# Reshaping an antibody against a bacterial monooxygenase

The target was an antibiotic biosynthesis monooxygenase from Actinomycetes, possibly a single domain of the protein. The site spanned a helical stretch rich in charged side chains and the more hydrophobic strands beside it. The binder was an antibody Fv. All structures and binding effects described here were predicted by computation, and none was measured.

Target sequence: MSGPGGGSTRSGQVRVSVLLDVPEQEAEELRLAYKGISAALAGTAGLLGNELLRDTADPRAWTVMSVWRDLPSFRVWEDGPDHRAQTAPLRRWVRGARVQRVELCY

Starting antibody: VH: EVQLVQSGAEVKKPGESLKISCQAFGYTFTKYNIEWIRQMPGQGLEWIGLILPKNSITNYNENFKGQATLSADKSSSTAYLQWSSLKASDTAMYFCARGPSEKESHSALGYWGQGTMVTVSS VL: DVVMTQTPLSLPVTPGEPASISCTSGQSFDEDFGWSRLHWYLQKPGQSPKLLIYKTSNRASGVPDRFSGSGSGTDFTLKISRVEAEDVGVYFCSQVFFGLITFGQGTKLEIK

Predicted complex (target, then binder):
Amino acid sequence: MSGPGGGSTRSGQVRVSVLLDVPEQEAEELRLAYKGISAALAGTAGLLGNELLRDTADPRAWTVMSVWRDLPSFRVWEDGPDHRAQTAPLRRWVRGARVQRVELCY
Amino acid sequence: EVQLVQSGAEVKKPGESLKISCQAFGYTFTKYNIEWIRQMPGQGLEWIGLILPKNSITNYNENFKGQATLSADKSSSTAYLQWSSLKASDTAMYFCARGPSEKESHSALGYWGQGTMVTVSS
Amino acid sequence: DVVMTQTPLSLPVTPGEPASISCTSGQSFDEDFGWSRLHWYLQKPGQSPKLLIYKTSNRASGVPDRFSGSGSGTDFTLKISRVEAEDVGVYFCSQVFFGLITFGQGTKLEIK
């Protein structure tokens, strides 16, 4: 059960995965960049959570995962003024991104 | 009406610095990025970077980090591009443009200043 | 490594005939992420660039309906159904990638 927003946020959610290729010697730099991005994202309308993940089998493969209430709220942020500056620190590592429209089944 | 008015043309020597302005009219200055683009003679467009006047947060094209500095003065609704230690190859038309607001559904540059020609010659 | 490639770079056209300009992005995202940020600008001689098409296919205010945009993935097209003398200028595509704007090289449309 999701927190704020009640039961309507369990369906129509969007998960955005930003796929990163990060040399092992740059891992700490990535963590610091993400910490700043995560702090700047706090309170963004429609953002339900975000996390930084690393594949345990491939130490170069990292993912920034964010969860959004719905696609329009993600689009407003994605196309807005804050996104342009907030995501720039990740740019050099980005190899791809995925957007999934999902339903929270539990 | 939304309008961006830039400072006038400048003639500079190599090694000198540049500061050009972009004054915004007809909208809430703090809610939109001001973006800077240059165009060398006969060439295409190069994005330099942006500033969000609300909080002065900037994002630079890596090719221009260390050369370009963006700033904004909220009280005069004016953004500035500064360029340190000019070279002849920095001769270009410099444009400012307004980026999207959080409420818009696109990321395009809908409003452009008239451009400021900067000539750098020895 | 975000590169926008336009073809052709020079496009002479007889008035009244159609024209087509291609733009290929070196960075591909799925349709919900990357393609929605592809835009087209027209820079008429001696003028600042002006927004022509935003988000692949949406005409900016005041743009005649003879201009249309399409595409997906990495491949995008601007079409002019019937070229007029006022359409002369340089056409640029652009993409936004994690805050970075990258422009294509430009396509110079000329009347022949």

Numbering runs sequentially along each chain. At the outset, the heavy chain met target residues from Pro81 to Arg91. The light chain's first binding loop, CDR-L1, reached target Arg75, Glu78 and a neighboring strand, while CDR-L3 lay against target Arg84, Arg91 and Val94.

## 1. Heavy-chain position 102

The first candidate put proline in place of heavy-chain Glu102 and was, by the model, about as likely to bind as the start. This CDR-H3 glutamate had sat near another negative charge, target Asp82, whereas proline rested against target Pro81. Removing the apparent repulsion brought no clear benefit, so the starting antibody remained the current lead.

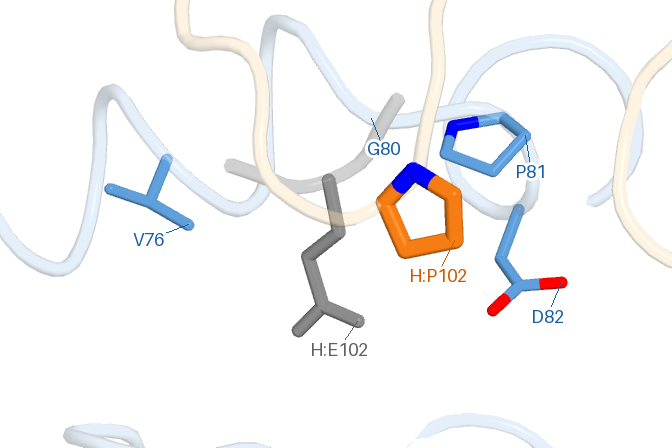
Proline (orange, new) in place of heavy-chain Glu102 (gray, old), with target residues including Pro81 and Asp82 in blue. Dashes in these pictures mark polar contacts in a single prediction; a bond that most other predictions lack is treated as absent in the text.

## 2. Heavy-chain 106 and light-chain 32

With aspartate in place of heavy-chain His106 and glutamate in place of light-chain Asp32, the model found binding more likely, and this became the current lead. Heavy-chain 106 only grazed target Asp79 before and after. Light-chain Glu32 kept a salt bridge to target Arg101 but gave up the contacts with target Arg75 and Val99. These contacts did not explain the gain.

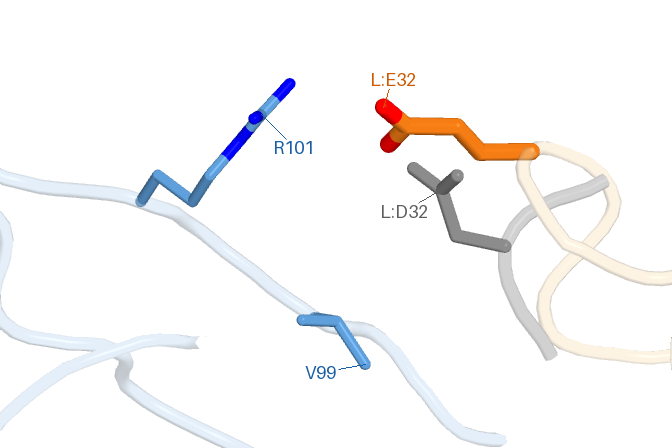
Glutamate in place of light-chain Asp32 near target Val99 and Arg101, with the old binder laid onto the new pose.

## 3. Heavy-chain 33, 50 and 59, light-chain 100

This candidate put aspartate, tryptophan and glutamine in place of heavy-chain Asn33, Leu50 and Asn59, and glutamate in place of light-chain Leu100. It was far less likely to bind, by the model, and had no reliable pose. The asparagines had hydrogen-bonded to the target backbone, and the leucines had lain against target Arg84 and Arg91. Added bulk and charge may have spoiled that fit.

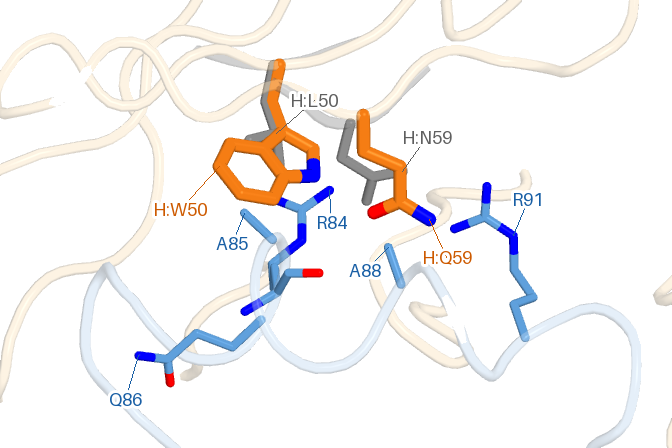
Glutamine and tryptophan in place of heavy-chain Asn59 and Leu50, laid onto the earlier pose near target Arg84 and Arg91.

## 4. Light-chain 29, 97, 99 and 101

Leucines in place of light-chain Phe29 and Phe97, serine in place of light-chain Gly99 and valine in place of light-chain Ile101 made binding less likely in the model. The leucines lost the rings' contacts, with target Gly96 and Ala97 for the first and target Arg91 and Val94 for the second. Serine kept a backbone hydrogen bond to target Arg84, which valine scarcely reached. The pose shifted, perhaps because smaller hydrophobic side chains filled the surface less well.

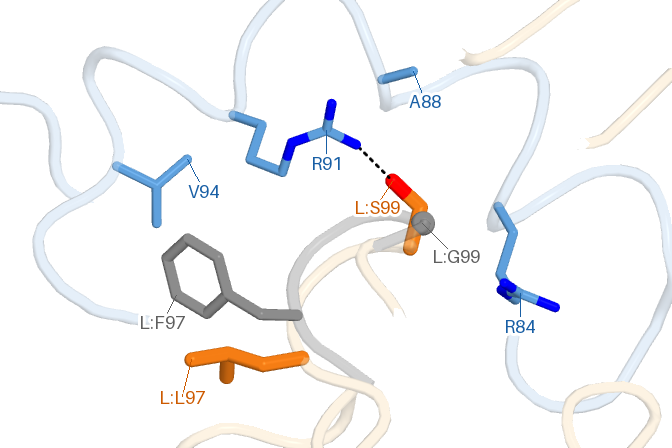
Serine and leucine in place of light-chain Gly99 and Phe97, near target Arg84, Arg91 and Val94.

## 5. Heavy-chain 57 and 59, light-chain 32 and 97

Next came leucine and alanine in place of heavy-chain Ile57 and Asn59, with lysine and tyrosine in place of light-chain Glu32 and Phe97. The model judged binding far less likely. Leucine stayed peripheral, and alanine lost the hydrogen bonds to target Arg84 and Arg91. Lysine reversed the charge that had paired with target Arg101, while tyrosine only skimmed target Arg91 and Val94. Any of these losses could have contributed.

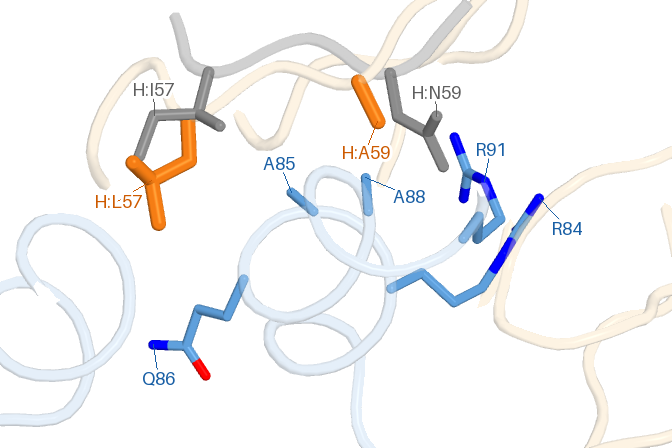
Alanine and leucine in place of heavy-chain Asn59 and Ile57, near target Arg84, Ala85 and Arg91.

## 6. Light-chain position 36

Arginine in place of light-chain Ser36 gave a candidate more likely to bind, by the model, and it became the current lead. Serine had made no lasting contact. The longer arginine reached from CDR-L1 to form salt bridges with target Glu78 and Asp79 and lay against target Arg75. Pairing with the acids apparently outweighed both that nearby positive charge and the loss of heavy-chain Asn59's contacts with target Arg84 and Ala85.

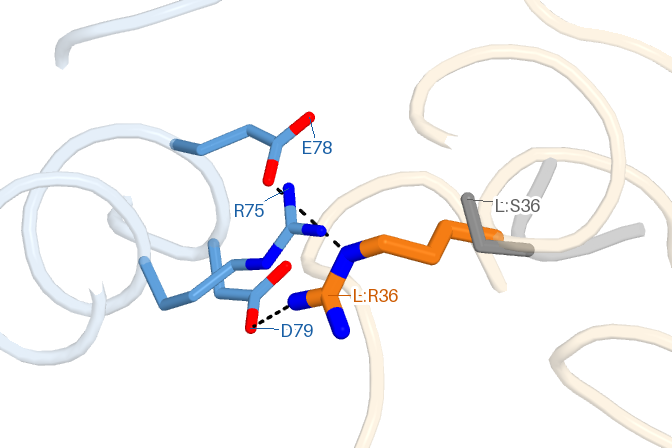
Arginine in place of light-chain Ser36, beside target Arg75, Glu78 and Asp79.

## 7. Heavy-chain 54, 57 and 103, light-chain 33

Arginine, valine and glycine went in place of heavy-chain Lys54, Ile57 and Lys103, and isoleucine in place of light-chain Phe33. Binding was predicted to be more likely, and all four entered the current lead.

Arginine preserved the salt bridge to target Asp82, valine remained marginal, and heavy-chain 103 stayed out of contact. Isoleucine kept target Val99 but exchanged target Ala97 and Arg98 for Phe74, a plausible hydrophobic partner. Light-chain Asp30 and Arg37 also settled against target Val99 and Glu78, respectively. No single replacement could be credited.

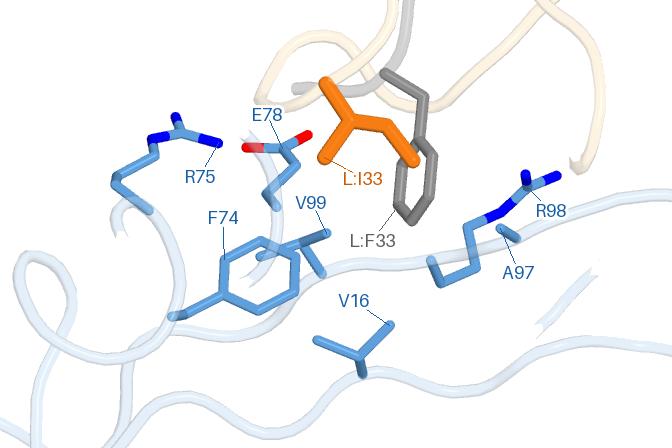
Isoleucine in place of light-chain Phe33, near target Phe74, Ala97, Arg98 and Val99.

## 8. Heavy-chain 99 and 102, light-chain 33 and 96

Alanine and proline in place of heavy-chain Gly99 and Glu102, plus valine and glutamate in place of light-chain Ile33 and Val96, left the modelled likelihood of binding about the same. Neither heavy-chain position engaged the target. The shorter valine withdrew from target Phe74, while glutamate gained contact with target Arg84, as did the backbone of heavy-chain Asp106. Gains and losses may have cancelled, and the current lead stood.

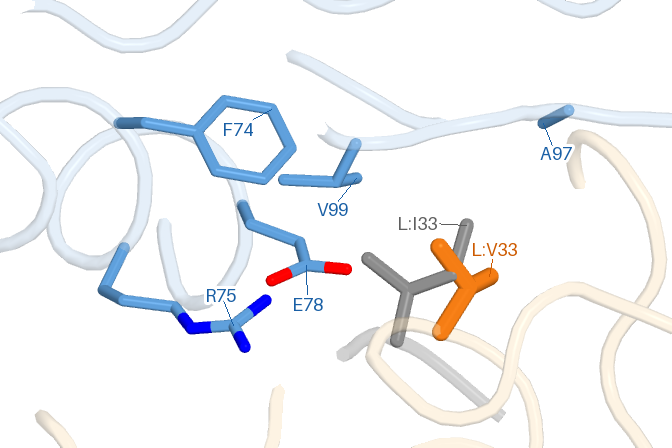
Valine in place of light-chain Ile33, near target Phe74 and Val99.

## 9. Heavy-chain 106 and light-chain 36

A candidate with leucine in place of heavy-chain Asp106 and glutamine in place of light-chain Arg36 was less likely to bind, by the model. In the current lead, that aspartate had by now gained a salt bridge to target Arg84 and a backbone hydrogen bond with target Asp79. Leucine merely rested against the latter. Glutamine lost the arginine's bridges to target Glu78 and Asp79. Lost charge pairing was a plausible cause, though the two effects were not separated.

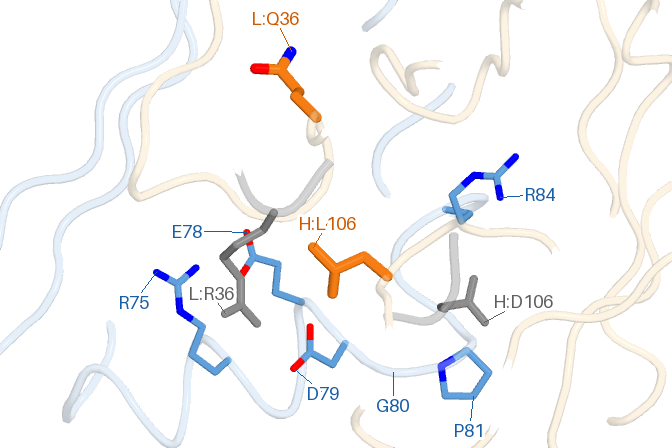
Leucine in place of heavy-chain Asp106 and glutamine in place of light-chain Arg36, near target Glu78, Asp79 and Arg84.

## 10. Heavy-chain 55 and light-chain 97

Histidine in place of heavy-chain Asn55 and glutamate in place of light-chain Phe97 made predicted binding far less likely. The asparagine had only brushed target Asp82, but the phenylalanine had covered target Arg91 and Val94. Glutamate hardly reached that arginine despite its opposite charge, and heavy-chain Asn59 and Glu62 lost their bonds to it too. This suggested that the spot suited a hydrophobic ring better than an acid.

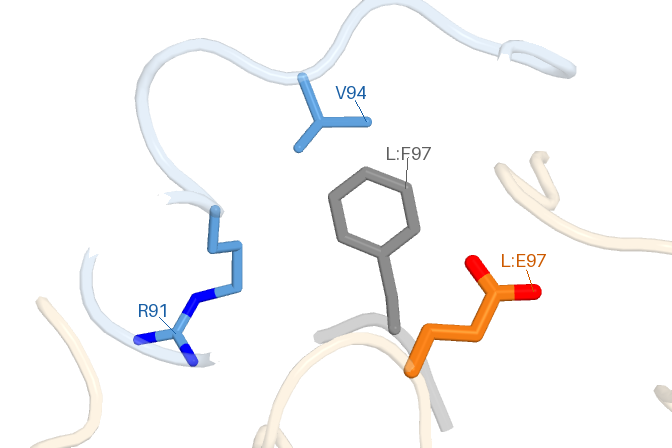
Glutamate in place of light-chain Phe97, beside target Arg91 and Val94.

## 11. Heavy-chain 35 and light-chain 98

With tryptophan in place of heavy-chain Glu35 and tyrosine in place of light-chain Phe98, the model rated binding far less likely and settled on no dependable pose. The glutamate had paired with target Arg84, and the phenylalanine had nestled among target Val18, Thr87, Arg91 and Val94. Swapping a charge for bulk, or adding a hydroxyl in largely nonpolar surroundings, could each have been costly.

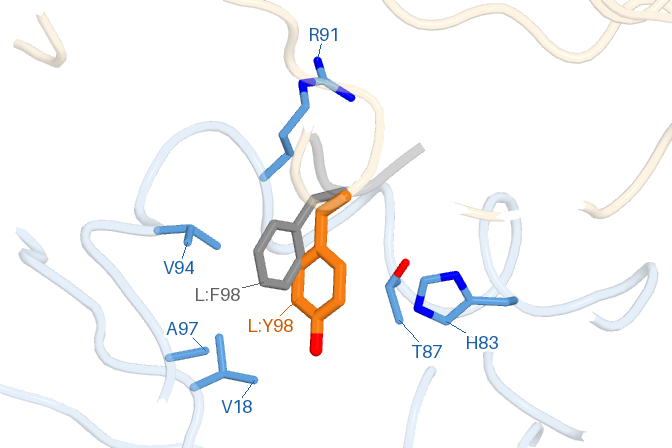
Tyrosine in place of light-chain Phe98, near target Val18, Thr87, Arg91 and Val94.

## 12. Light-chain position 33

Methionine in place of light-chain Ile33 was about as likely to bind, by the model, and was not kept. It held on to target Val99 and touched target Ala97 instead of Phe74. Contact with that target phenylalanine therefore seemed dispensable.

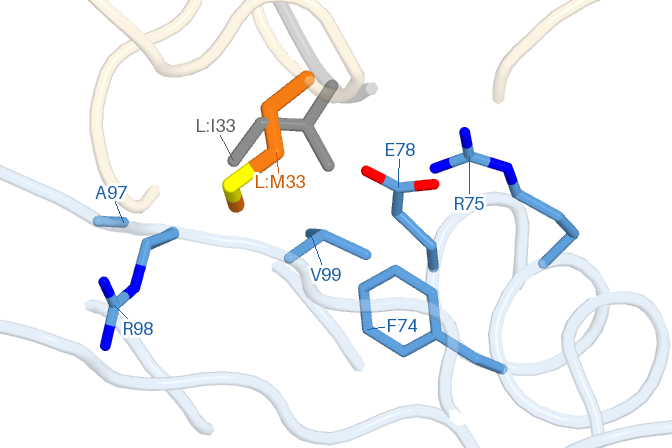
Methionine in place of light-chain Ile33, near target Phe74, Ala97 and Val99.

## 13. Heavy-chain 104 and 106

Putting leucine in place of heavy-chain Glu104 and glycine in place of heavy-chain Asp106 left binding about equally likely in the model, and the current lead stayed. Leucine lost only a glancing contact with target Asp79. Glycine gave up the salt bridge to target Arg84 and the hydrogen bond with target Asp79, so these probably mattered less than their appearance suggested.

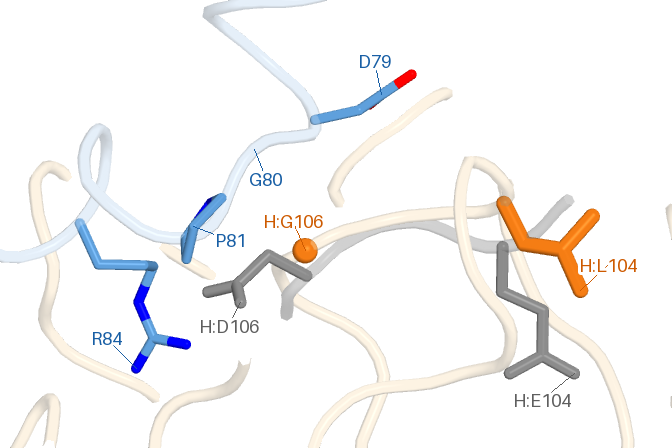
Glycine and leucine in place of heavy-chain Asp106 and Glu104, near target Asp79, Gly80 and Arg84.

## 14. Heavy-chain 55, light-chain 32, 98 and 99

This candidate carried glycine in place of heavy-chain Asn55, with isoleucine, glycine and alanine in place of light-chain Glu32, Phe98 and Gly99. By the model it was far less likely to bind, and its placement was uncertain. The replacements removed an acid that by then paired with target Arg75, deleted the ring beside target Val18, and enlarged a glycine whose backbone bonded to target Arg84. Their separate costs were unknown.

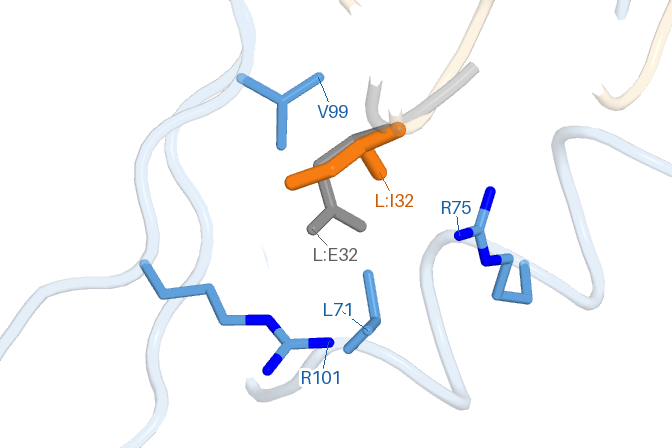
Isoleucine in place of light-chain Glu32, near target Leu71, Arg75, Val99 and Arg101.

## 15. Heavy-chain 50 and light-chain 100

Valine in place of heavy-chain Leu50 and arginine in place of light-chain Leu100 left the antibody far less likely to bind, according to the model. The leucines' respective contacts with target Arg84 and Arg91 vanished, the pose moved, and light-chain Arg36 lost its bridge to target Asp79. Valine may have been too short, and the new arginine may have been repelled by target Arg91.

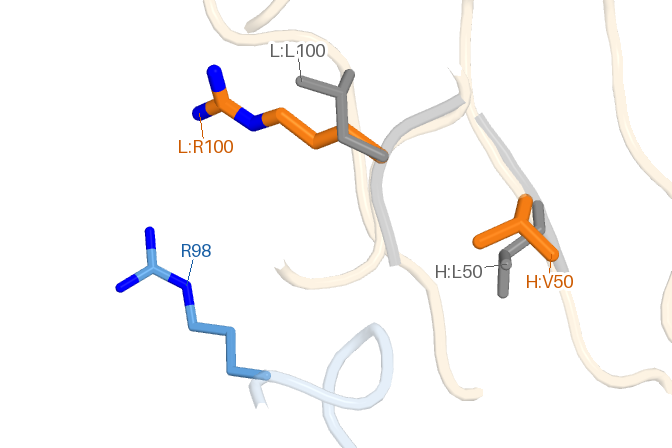
Arginine in place of light-chain Leu100 and valine in place of heavy-chain Leu50, with target Arg98 drawn and the old binder laid onto the new pose.

## 16. Heavy-chain position 106

With glutamate in place of heavy-chain Asp106, the predicted likelihood of binding was essentially unchanged, and the current lead was retained. The longer acid kept the salt bridge to target Arg84 and traded the backbone hydrogen bond with target Asp79 for a hydrogen bond to target His83. Either acid appeared to fit.

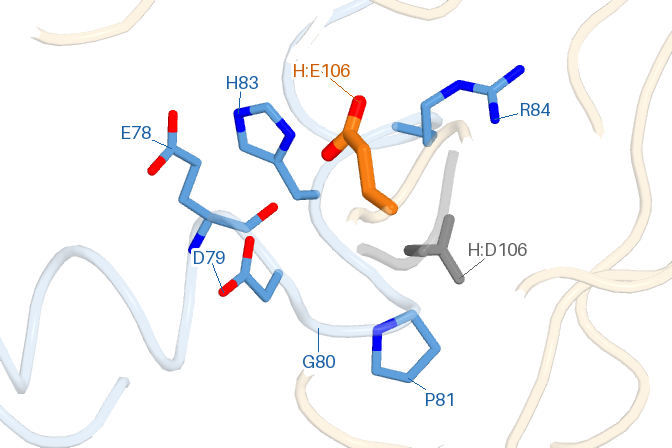
Glutamate in place of heavy-chain Asp106, near target Asp79, His83 and Arg84.

## 17. Heavy-chain 105 and 106, light-chain 97 and 101

Threonine and glutamine went in place of heavy-chain Ser105 and Asp106, and glutamate and tyrosine in place of light-chain Phe97 and Ile101. The model found binding far less likely and offered no trustworthy pose. As in candidate 10, an acid displaced the ring against target Arg91 and Val94. Tyrosine might also have crowded target Arg84, where isoleucine had fitted, but no replacement was tested alone.

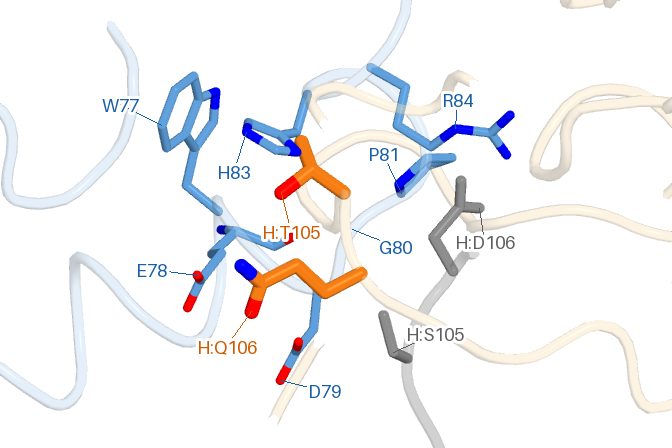
Glutamine and threonine in place of heavy-chain Asp106 and Ser105, laid onto the earlier pose near target Asp79 and Arg84.

## 18. Heavy-chain 52 and 54

Tryptophan in place of heavy-chain Leu52 and lysine in place of heavy-chain Arg54 made binding far less likely, by the model. Tryptophan kept contact with target Pro81 and extended to target Asp82, whose salt bridge with heavy-chain 54 disappeared. Lysine had formed that bridge in the starting antibody, so its bulky new neighbor may have interfered.

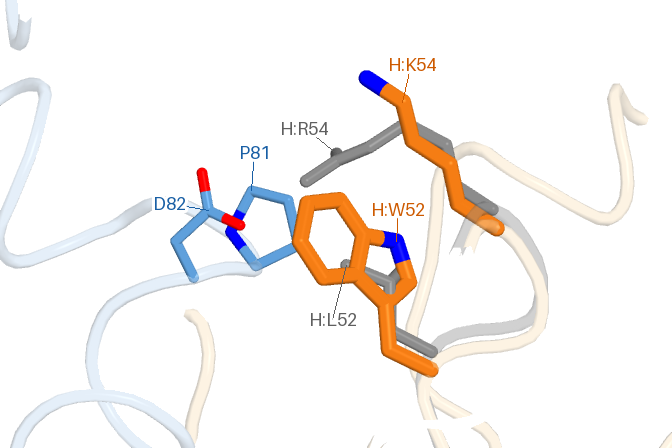
Tryptophan and lysine in place of heavy-chain Leu52 and Arg54, beside target Pro81 and Asp82.

## What the predictions favored

Candidate 7 was the best design and, by the model, far more likely to bind than the start. It carried heavy-chain Arg54, Val57, Gly103 and Asp106, with light-chain Glu32, Ile33 and Arg36.

Final antibody: VH: EVQLVQSGAEVKKPGESLKISCQAFGYTFTKYNIEWIRQMPGQGLEWIGLILPRNSVTNYNENFKGQATLSADKSSSTAYLQWSSLKASDTAMYFCARGPSEGESDSALGYWGQGTMVTVSS VL: DVVMTQTPLSLPVTPGEPASISCTSGQSFDEEIGWRRLHWYLQKPGQSPKLLIYKTSNRASGVPDRFSGSGSGTDFTLKISRVEAEDVGVYFCSQVFFGLITFGQGTKLEIK

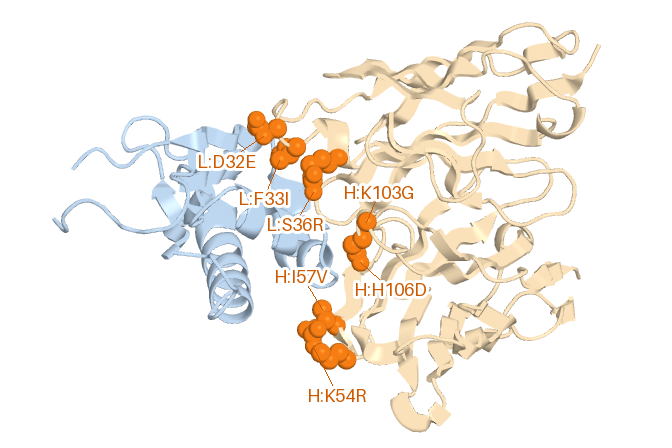
The final complex, with the target pale blue, the binder pale orange and side chains that differ from the start as orange spheres.

The predictions favored positive side chains facing the target's acids. Light-chain Arg36, opposite target Glu78 and Asp79, was the only replacement shown to help on its own. Light-chain Arg37 and Lys55 shared that patch, and heavy-chain Arg54 met target Asp82.

Around target Arg84 and Arg91, the favored design combined hydrophobic packing from heavy-chain Leu50 and light-chain Phe97, Phe98, Leu100 and Ile101 with polar bonds from heavy-chain Glu35, Asn59 and Glu62 and the light-chain Gly99 backbone. An acid at light-chain 32 faced target Arg75, and either isoleucine or methionine served at light-chain 33. Heavy-chain 102 and 106 were more forgiving.

The predictions argued against replacing the light-chain CDR-L3 phenylalanines, charging light-chain 100, or putting tryptophan at heavy-chain 35, 50 or 52, though each warning came from combined replacements. Overall, they favored preserving the close fit around the target's arginines while adding complementary charge at its acidic patch.